Side-chain replacements in a minibinder for ribonuclease P protein

The starting design is an 81-residue, three-helix minibinder that lays its second helix across the target, the protein component of ribonuclease P from Chitinophagaceae. Nothing here has been assayed: all structures and effects on binding are computed predictions.

Target sequence: MTAIKSPHSYGKKEKLKSRKQIGQLFSAGKTIVAFPLKAIYAWQQDAEETVQAGVTTSSRQFKKAVDRNRVKRILREAYRLNKPVLIESLQQKEKKLIIFFIFLGKELPVFEEVNDKMKYVLGKLVKEVVKISADETTATGT

Starting binder sequence: QEEEIDEEMLEMLQIFAAAYRRYQAQGLSTEEIKEQAFIYFIAFLEVYNDGDVDLSEEEEEAAFEAMLRGMKKEMKKEAKQ

Co-folded model of the target and the binder:
């Protein structure tokens, strides 16, 4: 892994930034679940980057902010390390998406647990991207 | 009242209202729908604060209840149209 233009970087432009985008995920988002991880995603032609991603957990899962922040850091790291395959597949199809990862467990995880589930979730999503052959051809022309 | 309405806030409430009605039509209970909405609301907070959320549980719940009130108001407007 190189430090320059690393495919594992997770820069500010790659973060989900818009309240409107979160609303769109709520209203029309599709889900993939691999407990304790849940991903909600939607196709977004106007996204700034190939993928804009966010992570969270809630006060109902963890009462202490420090625990919530630790879970969020683990989620971001797992996403960062595993995202290249998804981004490459999306770029080949010239598609963009927004996605949000939610931790559903009530106990602090170890990184390897989250990392394994992240690989699974992103692998399932790549399969969905591969199915977009007809739509990608049409979207390229517009 | 065009000056007082935050377009982004109004759009968010309308999206939440539409999703709420979809879940009702799918047979989810009010409790189940509120649980899903809370997760998405927390996602709004995360994005809005770039991960630096410093709200207590009580503050998060109060803000969520305010969002629900706004959403229900939008649902009543739609019902009258």
């Amino acid at each position: 892994m190189t430090a320059i233009k690393s495919p594992h970087s997770y820069g500010k432009k790659e973060k989900l930034k818009s309240r409107k985008q979160i609303g769109q995920l709520f209203s029309a988002g599709k889900t993939i679940v691999a407990f304790p991880l849940k991903a909600i995603y939607a196709w977004q032609q106007d996204a700034e980057e190939t993928v804009q991603a966010g992570v969270t957990t809630s006060s109902r899962q963890f009462k202490k902010a420090v625990d919530r922040n630790r879970v969020k850091r683990i989620l971001r790291e797992a996403y960062r390390l595993n995202k290249p395959v998804l981004i490459e597949s999306l770029q080949q199809k010239e598609k963009k998406l927004i996605i949000f990862f939610i931790f559903l467990g009530k106990e602090l995880p170890v990184f390897e647990e989250v990392n394994d589930k992240m690989k699974y979730v992103l692998g399932k999503l790549v399969k969905e991207v591969v199915k977009i052959s007809a739509d990608e051809t049409t979207a390229t022309g517009t | 009242q065009e000056e007082e309405i935050d377009e982004e806030m109004l759009e968010m409430l309308q999206i939440f209202a539409a999703a709420y009605r979809r879940y009702q039509a799918q047979g989810l209970s009010t409790e189940e729908i509120k649980e899903q909405a809370f997760i998405y609301f927390i996602a709004f907070l995360e994005v809005y604060n770039d991960g630096d959320v410093d709200l207590s549980e009580e503050e998060e719940e109060a803000a969520f209840e305010a969002m629900l009130r706004g959403m229900k108001k939008e649902m009543k407007k739609e019902a009258k149209q």

Binder helix 2 covers a hydrophobic patch that includes target Ile22, Phe26, Phe100 and Ile102. Helix 1 also leans on target Phe26, while helix 3 meets the target loop bearing Ser59 and Arg60. Each mutant is built on and compared with the template, the best design so far, and only an improvement is carried forward.

Problem: In binder helix 2, Gln36 grazes target Phe26 and Lys38, Tyr40 rests on target Leu25, Phe26 and Ile40, and Tyr48 meets target Arg19. Lys76 in helix 3 has no steady partner. Does Q36E+Y40S+Y48A+K76A reduce affinity?

Solution: No, predicted affinity seems steady, and the template stays. The mutant cannot be placed reliably on the target, however, so contacts cannot explain the result or show that the tyrosines are dispensable.

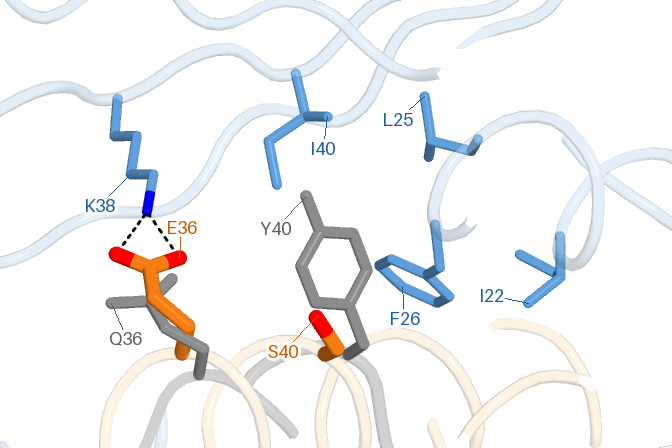
Y40S+Q36E near target Leu25, Phe26, Lys38 and Ile40, with old side chains gray, new ones orange and target residues blue. Here and below, any dashes link polar atoms that lie close in one sampled model; some don't hold up in repeat predictions, and the text doesn't count them.

Problem: In binder helix 2, Ala37 brushes target Phe26 and Ala43 sits against target Phe100. Is binding gained or reduced with A37L+A43V?

Solution: Gained, by a large predicted margin, and both replacements enter the template. Binder Val43 reaches target Ile102 as well as Phe100, while Leu37 makes no lasting contact. Valine plausibly fills the hydrophobic patch better than alanine, though neither replacement is tested alone.

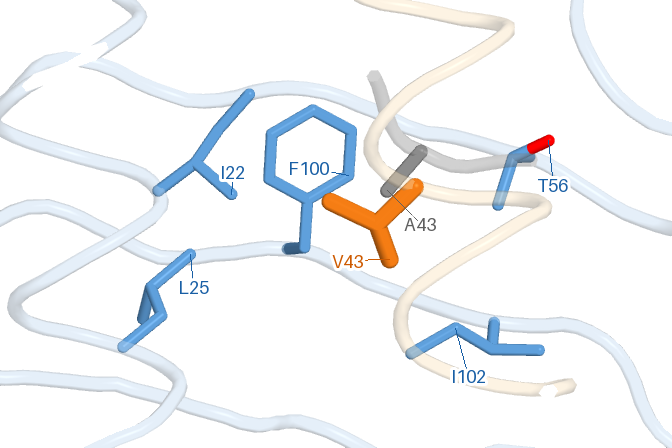
A43V among target Ile22, Leu25, Phe100 and Ile102.

Problem: Glu57 in binder helix 3 now lies against target Ser59. Does E57L disrupt association?

Solution: No, modelled association is promoted, and E57L joins the template. Leucine touches both target Ser59 and Arg60. An uncharged side chain may settle more easily along this loop, since partly burying a carboxylate costs favorable contact with water.

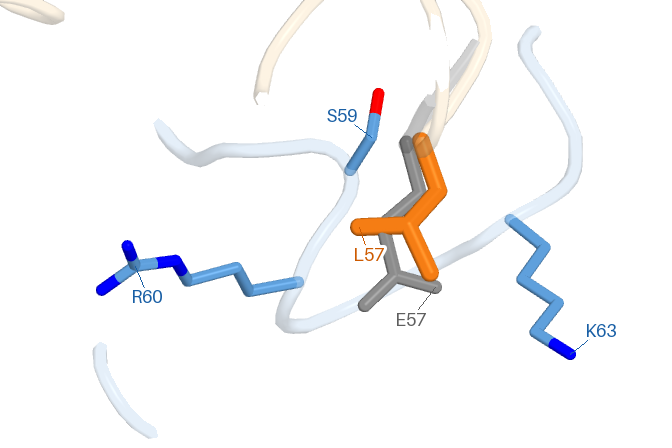
E57L beside target Ser59, Arg60 and Lys63.

Problem: Binder Glu11 in helix 1 and Asp54 in a loop form salt bridges with target Arg19 and Arg68, respectively. In helix 2, Ile42 touches target Thr56 and Ser58, while Glu46 pairs with target Lys72 and lies against Val55, Thr56 and Phe100. Is E11I+I42L+E46D+D54L a stronger or weaker binder than the template?

Solution: A far weaker one, by prediction. The binder shifts, losing the salt bridges from positions 11 and 54, and its Leu42 only skims the surface. Its shorter Asp46 pairs with target Lys72 and Arg76 but leaves Val55 and Thr56. Lost charge pairs and looser packing probably share the blame.

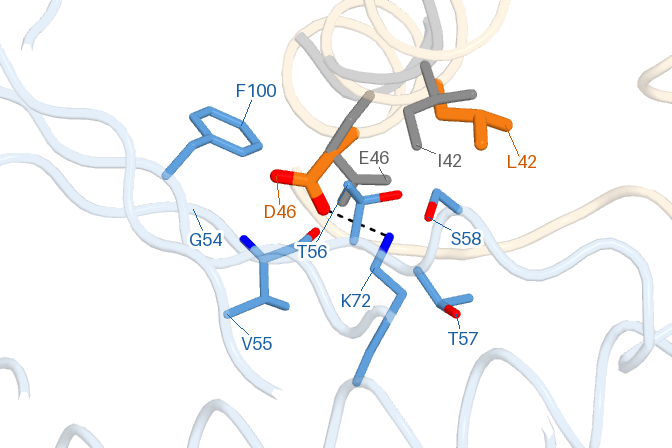
E46D+I42L with target Val55, Thr56, Ser58, Lys72 and Phe100.

Problem: Leu57 in binder helix 3 rests on target Ser59 and Arg60. Does L57Y reduce affinity?

Solution: No, computed affinity holds steady, and leucine stays. Tyrosine touches the same two residues, suggesting that either bulky, uncharged side chain serves and that a ring adds little.

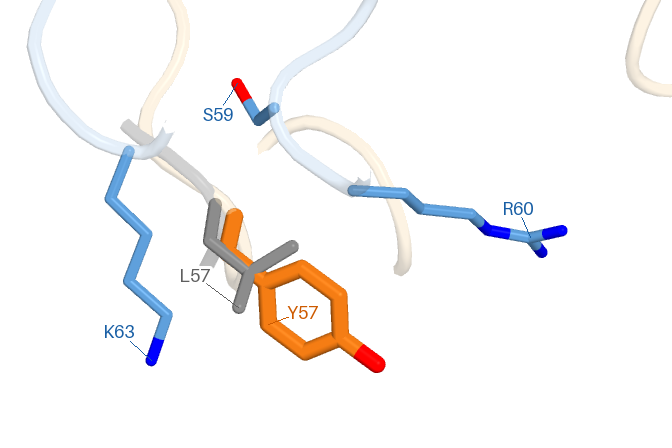
L57Y beside target Ser59, Arg60 and Lys63.

Problem: In binder helix 2, Phe38 contacts target Ser58 and Arg60, and Tyr48 now only grazes target Arg19. Binder Ala19 in helix 1 and Glu74 in helix 3 lack steady partners. Is binding gained or reduced with A19L+F38H+Y48M+E74Q?

Solution: Predicted binding is gained, and the template takes all four. Binder Leu19 reaches target Phe26, His38 hydrogen-bonds to target Arg60, and Met48 settles against target Arg19, while Gln74 remains free. Added nonpolar packing and the new hydrogen bond may both help, but their shares cannot be separated.

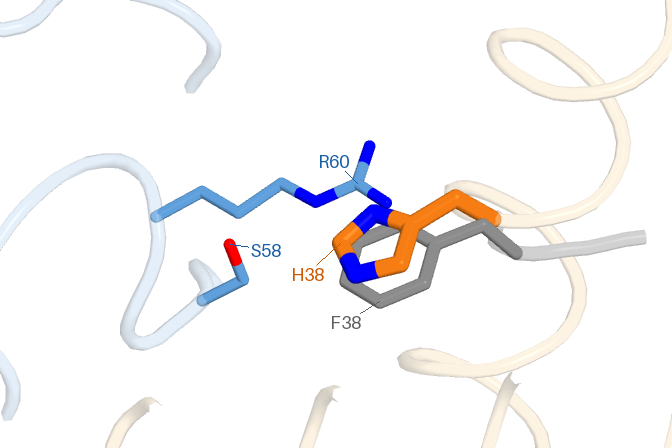
F38H with target Ser58 and Arg60.

Problem: In binder helix 2, Ile42 lies along target Thr56 to Ser58, and Val43 touches target Phe26, Phe100 and Ile102. In helix 3, Glu60 hydrogen-bonds to target Ser58 and Ser59, and Glu61 pairs with target Arg60. Does I42V+V43L+E60D+E61R disrupt association?

Solution: Yes, predicted association is severely disrupted. No dependable bound structure emerges, so explanations are tentative. Binder Arg61 could repel target Arg60, Asp60 may fall short of the serines, and the reshaped hydrophobic pair may fit poorly.

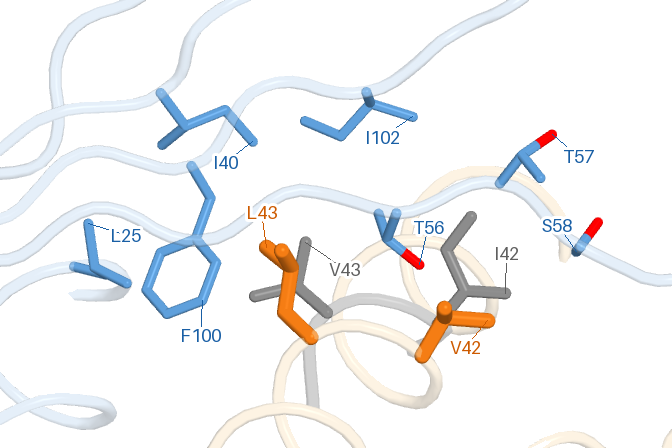
V43L+I42V near target Thr56, Ser58, Phe100 and Ile102.

Problem: Arg22 in binder helix 1 hydrogen-bonds to the backbone of target Phe26 and Ser27, and Tyr40 in helix 2 covers target Phe26 and Ile40. Is R22K+Y40R a stronger or weaker binder than the template?

Solution: Neither; it is expected to bind equivalently. Binder Lys22 loses the hydrogen bonds, while Arg40 keeps both packing partners despite the nearby positive charge of target Lys38. Arginine's long hydrocarbon stem may stand in for the ring.

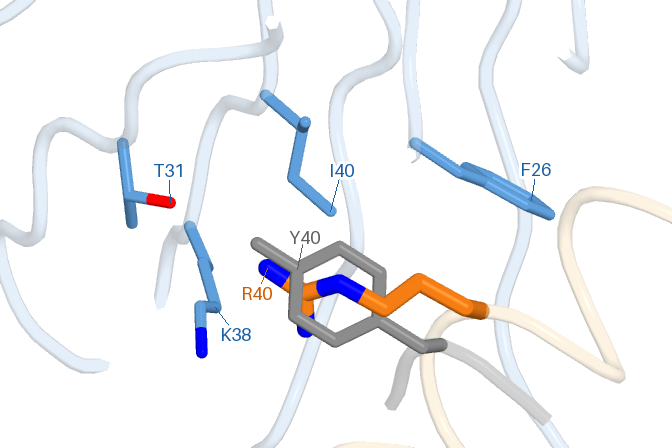
Y40R with target Phe26, Thr31, Lys38 and Ile40.

Problem: Phe44 in binder helix 2 nestles against target Ile22 and Phe26. Does F44V reduce affinity?

Solution: Yes, predicted affinity decreases. Valine loses target Phe26 and scarcely reaches Ile22, so it is probably too short to span this part of the hydrophobic patch.

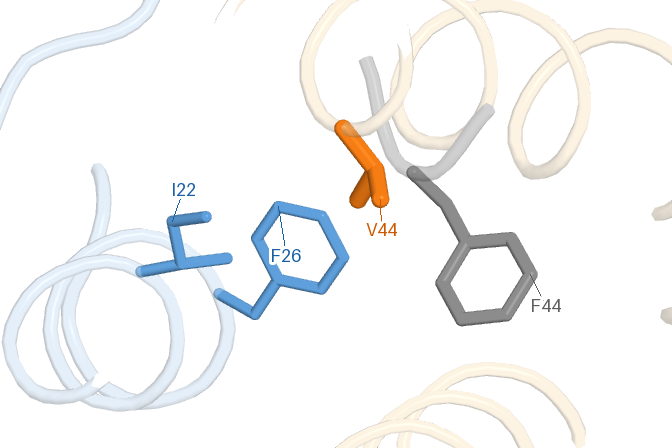
F44V facing target Ile22 and Phe26.

Problem: Binder Phe44 in helix 2 contacts target Ile22 and Phe26, and Glu61 in helix 3 forms a salt bridge with target Arg60. Is binding gained or reduced with F44W+E61M?

Solution: Reduced, in the prediction. Tryptophan keeps both partners, while methionine touches target Arg60 without a charge to offer, and binder Glu35 pairs with that arginine instead. Either losing the original salt bridge or accommodating a larger ring could be costly.

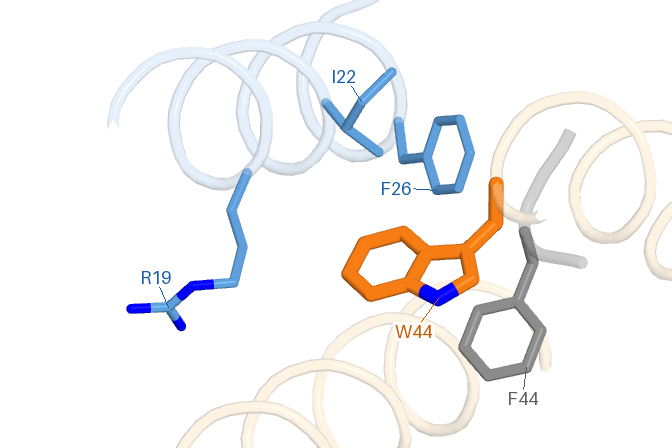
F44W near target Arg19, Ile22 and Phe26.

Problem: Met12 in binder helix 1 lightly brushes target Ile22 and Phe26. Does M12K disrupt association?

Solution: Yes, modelled association is disrupted. Lysine makes no stable target contact. So small a contact loss explains little, but a positive charge may be unwelcome beside a hydrophobic patch on a basic target.

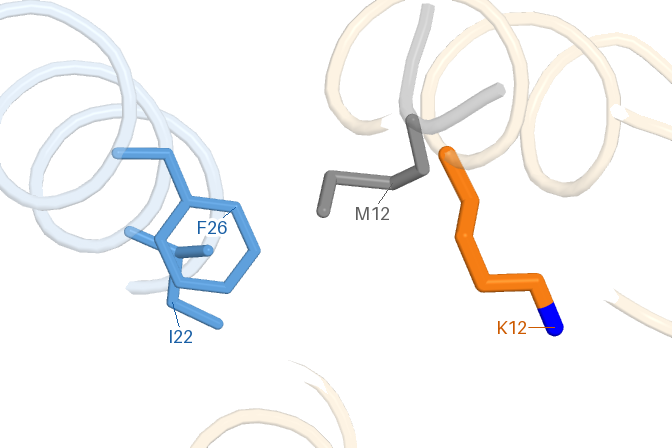
M12K near target Ile22 and Phe26.

Problem: Binder Leu19 in helix 1 touches target Phe26, and Met48 in helix 2 touches target Arg19. The backbone of binder loop residue Leu55 hydrogen-bonds to target Ser59 and Arg68, and Glu61 in helix 3 pairs with target Arg60. Is L19A+M48F+L55M+E61F a stronger or weaker binder than the template?

Solution: A much weaker one, as computed. Binder Phe48 retains target Arg19, but Ala19 and Phe61 lose their partners, and Met55 holds only target Ser59. Binder His38 also loses its hydrogen bond to target Arg60. Depriving that arginine of two polar partners likely contributes.

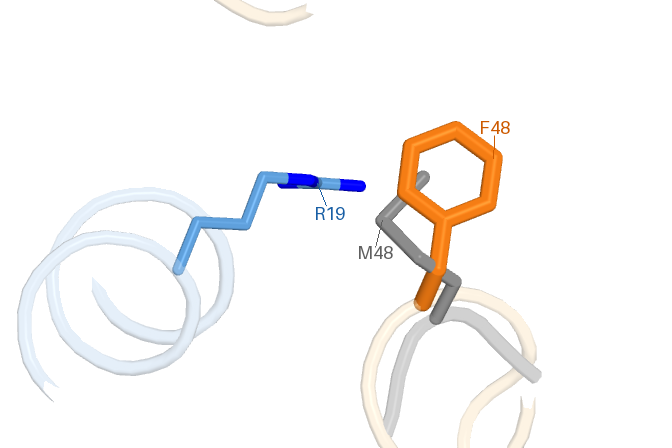
M48F beside target Arg19, with the old binder laid onto the new pose.

Problem: In binder helix 2, Thr30 has no steady target contact, and Tyr40 rests on target Phe26 and Ile40. Does T30P+Y40R reduce affinity?

Solution: No, predicted affinity is about the same. Binder Arg40 keeps target Phe26, loses Ile40 and again lies near Lys38. Binder Pro30 stays off the interface and is perhaps tolerated because it sits near the start of its helix.

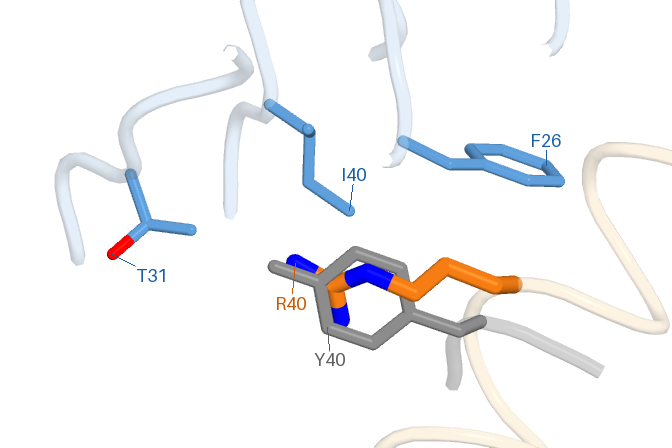
Y40R with target Phe26, Thr31 and Ile40.

Problem: In binder helix 2, His38 hydrogen-bonds to target Arg60, and Tyr40 covers target Phe26 and Ile40. In helix 3, Leu57 touches target Ser59 and Arg60, and Glu61 pairs with that arginine. Is binding gained or reduced with H38F+Y40S+L57E+E61D?

Solution: Computed binding is reduced. Binder Phe38 cannot form the hydrogen bond, and Ser40 loses target Ile40, although Asp61 keeps the salt bridge. Binder Glu57 retains both neighbors yet reverses an earlier gain, so its charge may matter even where contacts look alike.

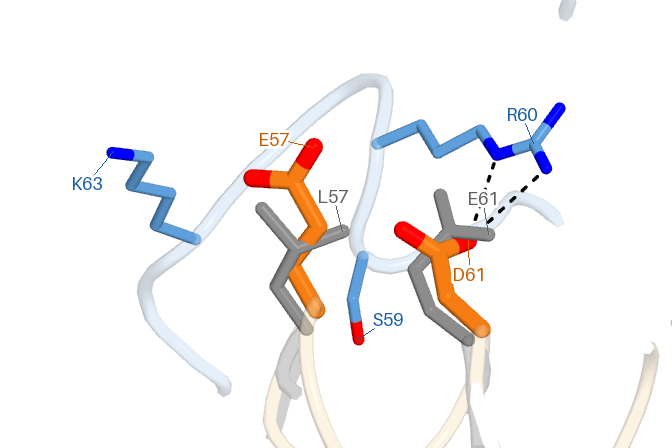
L57E+E61D beside target Ser59, Arg60 and Lys63.

Problem: In binder helix 2, Tyr40 meets target Phe26 and Ile40, and Val47 tucks among target Leu16, Lys17, Ile22 and Phe100. Does Y40A+V47F disrupt association?

Solution: Yes, association is predicted to suffer. Binder Ala40 keeps only target Phe26, and Phe47 trades target Leu16 and Lys17 for Ser18, Gln21 and Ile98. Binder Glu46 loses its hydrogen bond to target Thr56. The new ring may be too bulky for valine's niche, though removing the tyrosine could also count.

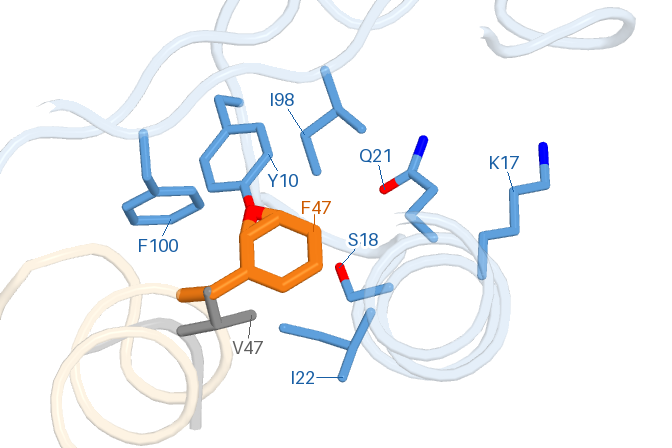
V47F among target Lys17, Ser18, Gln21, Ile22, Ile98 and Phe100.

Problem: Glu11 in binder helix 1 has no lasting target contact in this template. Is E11A a stronger or weaker binder?

Solution: Neither; its predicted binding is equivalent. Alanine makes no contact either, so there is presumably little to lose or gain.

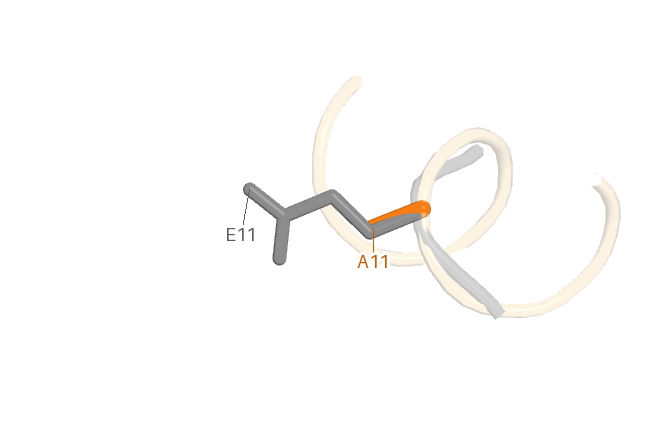
E11A with the old binder laid onto the new pose and no target residue close enough to draw.

Problem: Gln36 in binder helix 2 hydrogen-bonds to target Lys38. Does Q36E reduce affinity?

Solution: No, modelled affinity seems steady, and the template stays. The hydrogen bond becomes a salt bridge, and binder Glu35 gains another with target Arg60. Competition from water may leave these charge pairs with little net benefit.

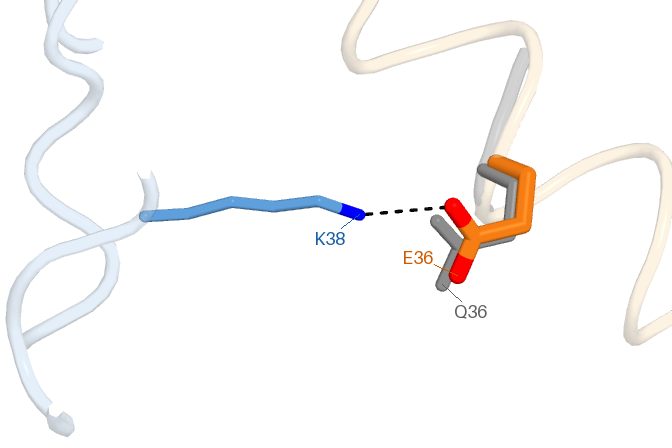
Q36E beside target Lys38.

The best design overall carries A19L+A37L+F38H+A43V+Y48M+E57L+E74Q. It is predicted to bind far better than the starting design, with a confidently modelled interface.

Final binder sequence: QEEEIDEEMLEMLQIFAALYRRYQAQGLSTEEIKEQLHIYFIVFLEVMNDGDVDLSLEEEEAAFEAMLRGMKKQMKKEAKQ

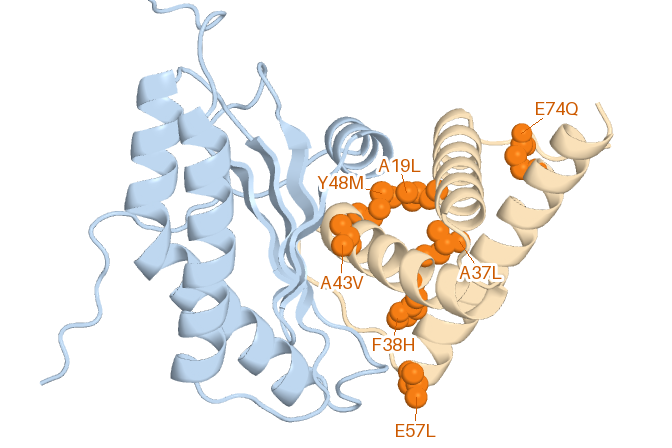
The final complex, with the target pale blue, the binder pale orange and side chains that differ from the start as orange spheres.

The predictions favor a closely fitted hydrophobic face on binder helix 2: Val43 over target Phe100 and Ile102, Phe44 across target Ile22 and Phe26, and Ile42 and Val47 alongside. Binder Met12, Leu19 and Met48 supply a nonpolar rim, and position 57 prefers leucine or tyrosine to glutamate. The evidence is most direct at positions 12, 44 and 57, where single replacements are tested.

Around that face, the favored design gives the target's basic and polar groups partners: binder Glu46 for target Lys72, binder Glu60 for target Ser58 and Ser59, and binder His38 and Glu61 for target Arg60. Binder positions 11, 22, 30 and 36 tolerate some change, and position 40 accepts arginine. The predictions argue against shrinking binder Phe44 or placing lysine at position 12. Less certainly, because those replacements come in groups, they also discourage enlarging binder Val47, shortening Glu46 or Glu60, and removing the negative charge at position 61.